The target was CoA pyrophosphatase, an enzyme that cleaves coenzyme A. Its sequence, possibly a single domain, was: MSARSQLQQVIAKHRVSAGATQKLPNEWISMNVESNAVRKAAVLILFGSARDTALADGAQAQDLDLLFVERATTLRKHAGQIAFPGGGIDEEDSSVAAAALREAWEETGVDTNGIEVLGHLSETELPVSNFLVTPVLGWWHTESKVHAVDPAESAGVFRAPVAQLLDPKNRLTGVVQRNQQKFTSPAFEFEDRIIWGFTAIVLDRLFTELGWTRPWNTHRELQMA

The site combined an acidic helix and acidic loops with a nonpolar patch on neighbouring strands. The binder, a 122-residue nanobody, began as: QVQLVESGGGLVQAGGSLRLSCAASGRTSSIVEMAWFRRAPGKEREFVAAIVLKNDSTYYTDSVKGRFTISRDHAKNTVSLQMNSLRPEDTAVYYCAAMTEAGRLMLLYDSWGQGTRVTVSA

Co-folded model of the target and the binder:
């Protein structure tokens, strides 16, 4: 079964389960916030080709990469806070998919005409900031040049091969110790970057639903903050 | 870096009004959104209201809709929360929060004030 077909099956399962909101563990980070999620956001999980050739319909997971943005480094040393392109849904956005594409274009300059939206996953709560976040799945059939459009927002844009993200040697558990409480999330190491927190939770769930996740050492920990 | 200072808290009788203010200083040009949160005694902090600075869109939690109004003064880098028809359950410490351009990528408010106490007596 191709990766594209696997993605379509996951999307179909999320449509059948409409209304089921995914939750993050509320105990991670120091902010315990009662969820009254009134803000909507969208992120773009954009699958492109990790090969020297264009993305093919028959591509397998090891043929794919993902597009990420890295938070600007104007603050103290963070281990490269990494996000999918995305942001809040504006009133002018015609759909959650339109919001994800608009934010990706604004942040990276990607030509959205080269992106097919396959669908989206269920909303995930981000209670620390009162957002409901919809992950939108994109198929990058026609590549375009990308870069960090606004250096005040983003230090960079990068692509990470799915095969490297799935490699158990690159998997670890991110740990934050705050007020004598320990908070953990899945994490992915790539080229001296650590993908963790909300981004990694969404990605890990997606990889597991796709059946791509390989067994990895959940006891390999890294202190994030 | 952004600093936020709240003011305007105090004691008021039920049915009364208060106006909270939040003054931002530092790298205020990096701010994309301002919000108010509150923490009632014995409860966790909760969202109250937000204003998106590029288009002045506003958002409110259900329990305050129609009673509270968030607004900003473009000239003074201040955000206000007008609180009308106050109830004893509005008693809380109110916190101002800002989302900067960097915080936006994580959908996080990355600057917080110290809070101002509001007490609504029966």
């Amino acid at each position: 079964m191709s990766a594209r077909s696997q993605l379509q099956q996951v999307i179909a399962k999320h449509r059948v389960s409409a209304g089921a909101t995914q939750k993050l563990p509320n105990e991670w980070i120091s902010m315990n916030v009662e969820s009254n999620a009134v803000r909507k956001a969208a992120v773009l999980i954009l699958f492109g080709s990790a090969r020297d050739t264009a993305l093919a319909d028959g591509a397998q997971a090891q043929d794919l990469d993902l597009l990420f943005v890295e938070r600007a480094t104007t603050l103290r040393k963070h281990a490269g806070q990494i996000a999918f392109p995305g942001g809040g849904i504006d009133e002018e956005d015609s759909s959650v998919a339109a919001a994800a594409l608009r934010e990706a274009w604004e942040e990276t300059g990607v030509d959205t005409n080269g992106i097919e939206v396959l669908g989206h996953l269920s909303e995930t709560e981000l209670p620390v900031s009162n957002f409901l976040v919809t992950p939108v799945l994109g198929w990058w059939h026609t590549e375009s040049k990308v870069h960090a459009v606004d250096p005040a927002e983003s230090a960079g844009v990068f692509r990470a091969p799915v095969a490297q993200l799935l490699d158990p040697k690159n998997r670890l558990t991110g740990v934050v110790q705050r007020n004598q409480q320990k908070f953990t999330s899945p994490a992915f190491e790539f080229e001296d970057r650590i993908i963790w927190g909300f981004t990694a939770i969404v990605l890990d769930r997606l990889f597991t639903e796709l059946g791509w996740t390989r067994p990895w050492n959940t006891h390999r920990e890294l202190q994030m903050a | 870096q952004v600093q936020l200072v709240e003011s305007g808290g105090g004691l008021v009788q039920a049915g009364g009004s208060l106006r909270l203010s939040c003054a931002a200083s530092g790298r205020t040009s990096s701010i994309v959104e301002m919000a108010w949160f509150r923490r009632a005694p014995g409860k966790e902090r909760e969202f109250v209201a937000a204003i998106v600075l590029k288009n002045d869109s506003t958002y409110y939690t259900d329990s305050v809709k129609g009673r509270f109004t968030i607004s900003r003064d473009h000239a003074k880098n201040t955000v206000s929360l007008q609180m009308n028809s106050l109830r004893p359950e509005d008693t809380a410490v109110y916190y101002c929060a800002a989302m900067t351009e960097a915080g936006r990528l994580m959908l996080l408010y990355d600057s917080w004030g110290q809070g101002t106490r509001v007490t609504v007596s029966a």

Residues are numbered sequentially along each chain, not by an antibody scheme. All structures and effects of sequence changes were computed rather than measured.

The first mutant, with R104H and L107T in the binder's CDR3 loop, was predicted to fall far short of the starting design. R104 had formed salt bridges with target E103, E107 and E153, while L107 had nestled against target A41, G87, L126, F131 and V133. The mutant could not be placed reliably. Mostly neutral histidine probably sacrificed charge pairing, and small, polar threonine nonpolar contact.

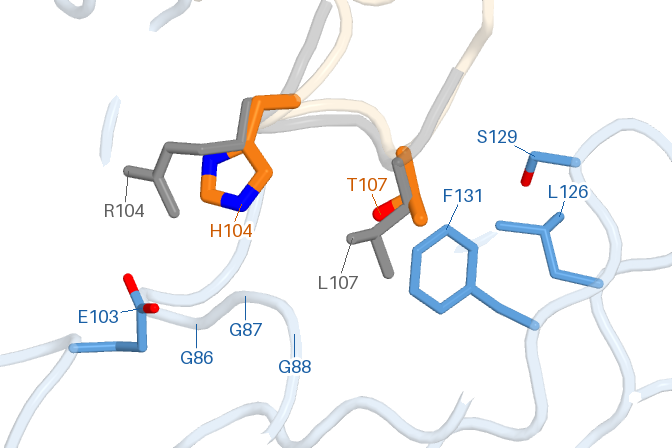
L107T and R104H overlaid on the parent's pose near target E103, L126 and F131, with old side chains gray, new ones orange and target residues blue. Throughout, dashed lines are the polar contacts of just the one model drawn; the text goes by what most predictions agree on, which may be fewer bonds.

As a result of A102Y and L105R in CDR3, predicted affinity dropped. A102 had rested against target R71, and L105 against target V69, E107, E153 and S154. No dependable pose emerged, but the larger side chains may have lacked room.

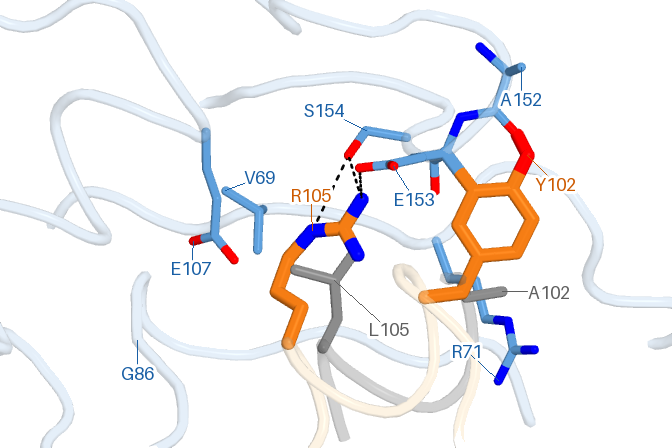
L105R and A102Y beside target V69, R71, E107 and E153.

V52A in CDR2 with L107I yielded a binder expected to grip less firmly than the parent sequence. V52 had only grazed target R39, whereas L107 had occupied the nonpolar patch. Isoleucine branches closer to the backbone and may have fitted less well, although the pose was uncertain and neither substitution was tested alone.

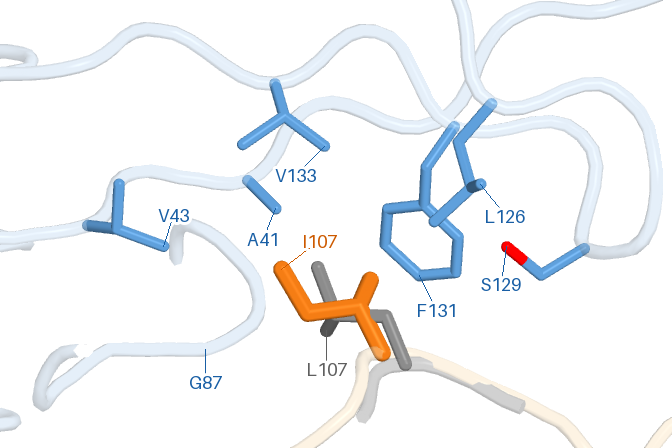
L107I among target A41, L126, F131 and V133.

The binder with V52A and Y59A, both in CDR2, underperformed the parent sequence by a wide predicted margin. Y59 had lain against target R39, and aromatic rings pair well with arginine's flat charged group. The new contacts were unresolved, but since the previous mutant also carried V52A and suffered less, losing the ring was a plausible cause.

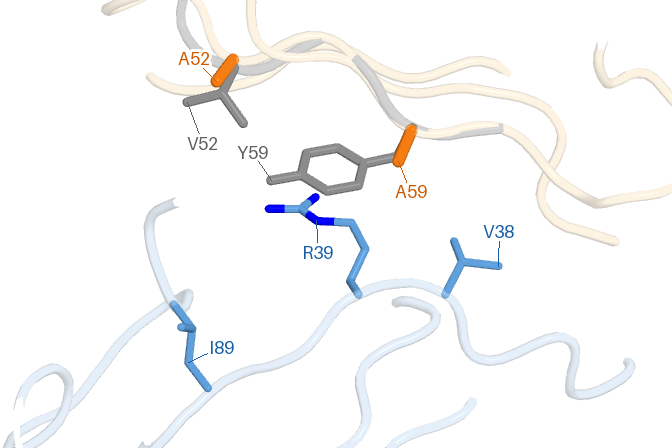
Y59A and V52A overlaid on the parent's pose near target V38, R39 and I89.

With L107R and Y109F in CDR3, much of the computed affinity was lost, and no convincing pose remained. Y109 had leaned on target S129, and phenylalanine removed only its hydroxyl. Putting a charge where L107 had met the nonpolar patch seemed the greater disruption.

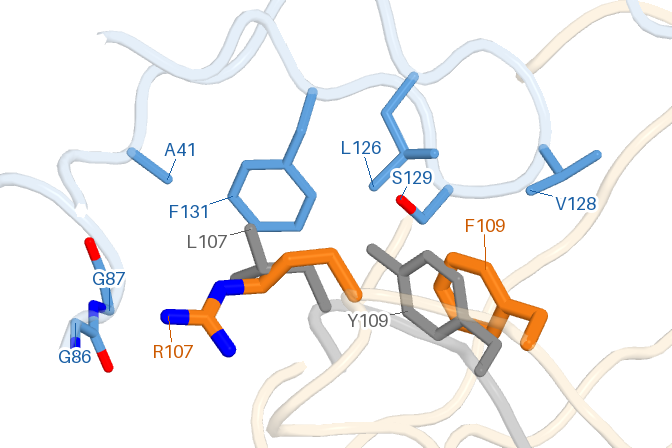
L107R and Y109F near target L126, S129 and F131.

E101R and L105A in CDR3 produced a binder predicted to hold the target more firmly. E101 had sat close to the like-charged target D150, and arginine turned that repulsion into a salt bridge. A105 kept leucine's contact with target V69 while withdrawing from target E107, E153 and S154. Elsewhere, binder N55 gained a hydrogen bond to target E92, and binder R104 traded target E153 for E106. The charge reversal offered the clearest explanation, though it was not isolated. Both substitutions entered the parent sequence.

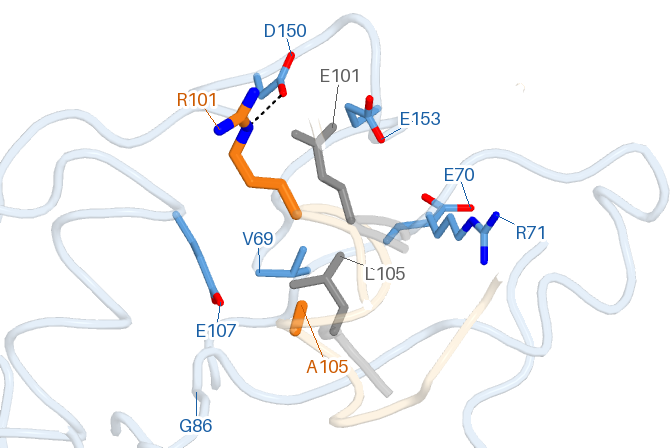
L105A and E101R with target V69, E107, D150 and E153.

The mutant carrying A105Y and Y109T was modelled to bind far more weakly than this new parent, and its placement was unclear. Tyrosine may have been too bulky where A105 had met target V69, while threonine may have been too short to replace the ring of Y109 against target S129.

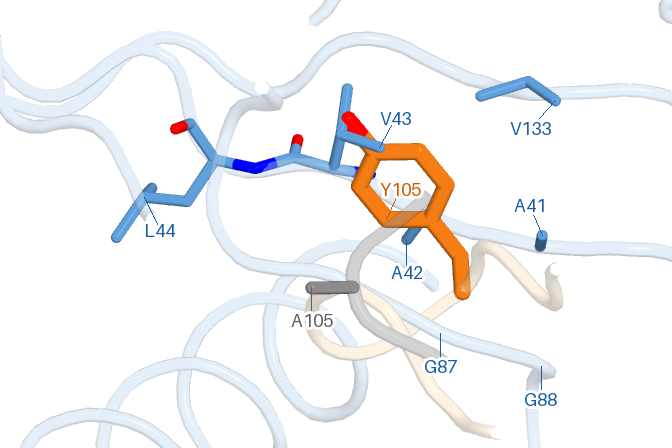
A105Y overlaid on the parent's pose, with target A41, V43, G87 and V133.

Following R101D and A105L, predicted affinity fell sharply. No pose could be trusted, but aspartate presumably replaced the salt bridge to target D150 with repulsion. Leucine restored the starting residue, so this mutant again paired an acid at binder position 101 with a larger side chain at 105, leaving their effects entangled.

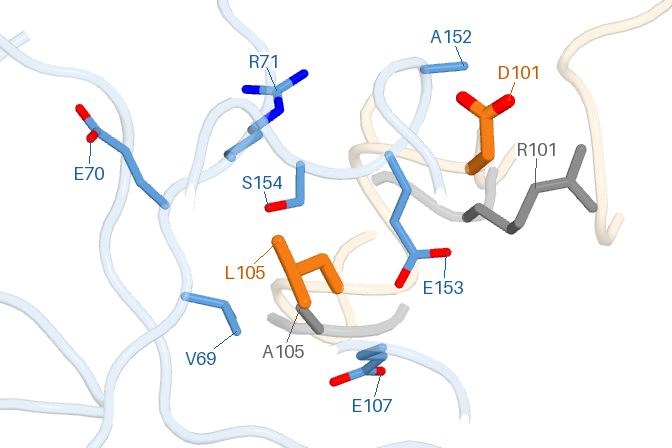
A105L and R101D near target V69, E107, A152 and E153.

R104Y and M106T in CDR3 gave a looser predicted grip. Y104 hydrogen-bonded to target E103 and the backbone of target G88, but gave up arginine's salt bridges to target E103, E106 and E107. M106 had covered target R71, Q81 and A83, of which threonine reached only Q81. The new hydrogen bonds apparently could not repay the lost charge pairing and packing.

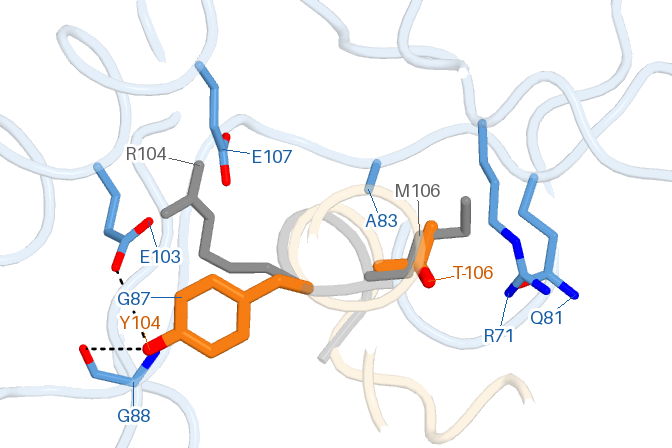
R104Y and M106T beside target Q81, A83, G88 and E103.

The binder with N55T in CDR2 and M106L roughly matched the parent sequence in predicted affinity and was not kept. Leucine preserved methionine's contacts with target R71, Q81 and A83, as suited a similarly sized nonpolar residue. T55 lost the hydrogen bond to target E92, suggesting that this bond mattered little.

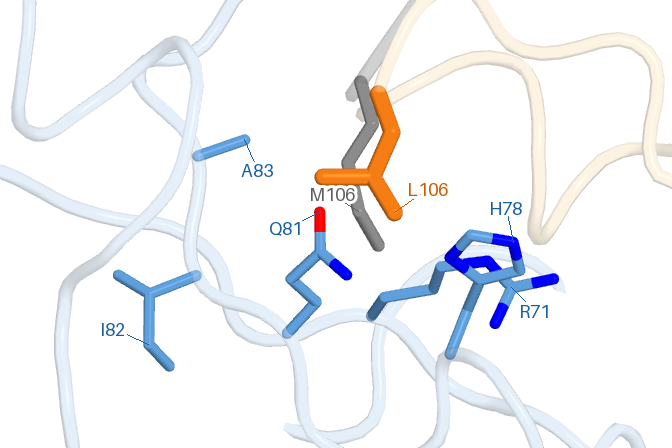
M106L against target R71, H78, Q81 and A83.

With S30R in the binder's CDR1 and M106L, computed affinity was essentially neither gained nor lost, and the parent sequence stood. Leucine again made methionine's contacts. Binder S30 had merely brushed target E153, and arginine merely brushed target A152, so the added charge found no steady partner.

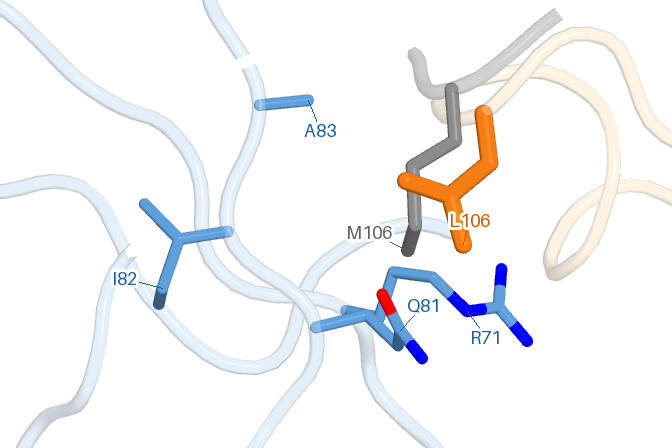
M106L beside target R71, Q81, I82 and A83.

N55L and R104K yielded a binder expected to grip more firmly, and both were carried forward. L55 lay against target E92 in place of asparagine's hydrogen bond. K104 retained the salt bridges to target E103 and E106, and touched target E107 without bridging to it. Lysine's compact charged tip may have suited this acidic cluster, or leucine may have added useful packing; the contacts did not settle which.

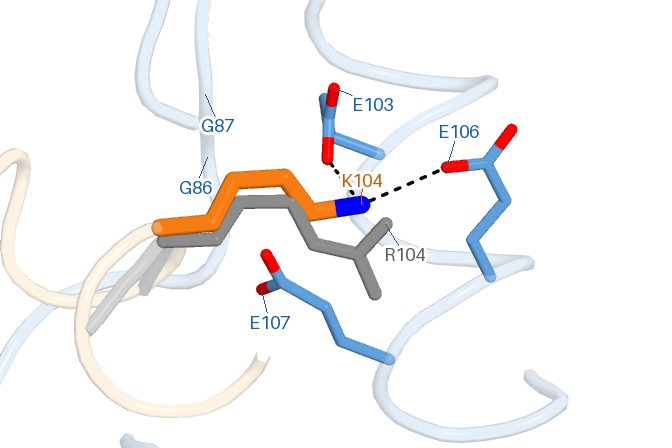
R104K facing target E103, E106 and E107.

The mutant with L53W in CDR2 and G103S in CDR3 was predicted to outbind the parent sequence and replaced it. Neither leucine nor tryptophan at 53 made lasting contact with the target, and S103 only skimmed target R71, which glycine had not engaged. Binder L55 and M106 gained packing against target E91 and R71, respectively. The direct contacts explained little, so an effect on loop shape was possible.

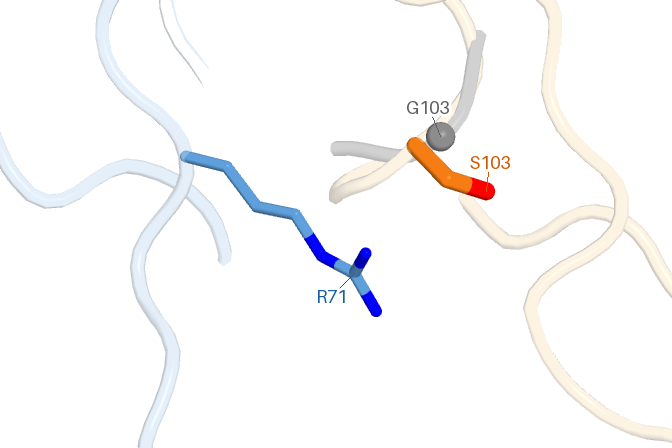
G103S next to target R71.

As a result of R27N in CDR1 and K104T, predicted affinity was greatly reduced. R27 had formed a salt bridge with target E153, whereas asparagine made no stable contact. T104 hardly reached the acidic helix and lost lysine's bridges to target E103 and E106. The bridge from binder R101 to target D150 also disappeared. Removing positive charges facing so acidic a surface probably drove the decline.

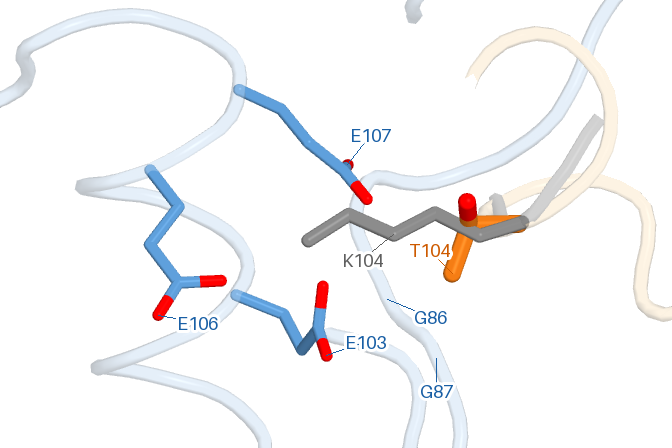
K104T near target G86, G87, E103, E106 and E107.

The best design therefore carried L53W, N55L, E101R, G103S, R104K and L105A. It had a confidently modelled interface and was predicted to bind far better than the starting design. Its sequence was: QVQLVESGGGLVQAGGSLRLSCAASGRTSSIVEMAWFRRAPGKEREFVAAIVWKLDSTYYTDSVKGRFTISRDHAKNTVSLQMNSLRPEDTAVYYCAAMTRASKAMLLYDSWGQGTRVTVSA

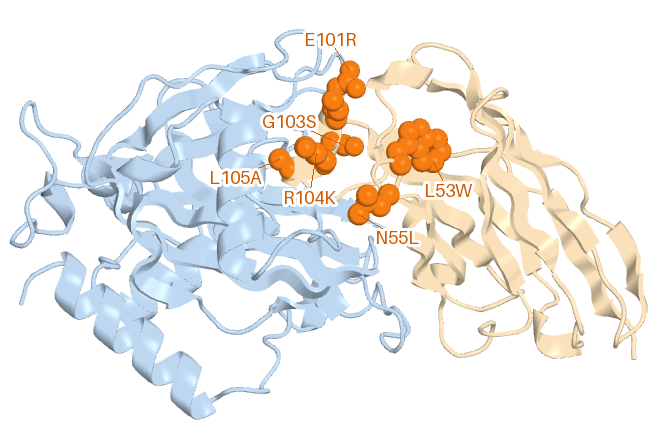
The final complex, with the target pale blue, the binder pale orange and side chains that differ from the start as orange spheres.

Overall, the predictions favored a CDR3 that brought positive charge to the target's acids: arginine at 101 for target D150 and E153, and lysine, or alternatively arginine, at 104 for target E103 and E106. They also favored leucine at binder position 107 on the nonpolar patch, methionine or leucine at 106, a small residue at 105, and tyrosine at 59 and 109. Around this core, binder R27, E33, K54 and D110 paired with target E153, R39, D90 and R71, respectively, so the target's basic residues needed partners too. The predictions disfavored an acid at binder position 101, uncharged residues at 104, bulk at 102 or 105, and polar, charged or beta-branched residues at 107. Because substitutions always came in pairs, each single-position preference remained an inference.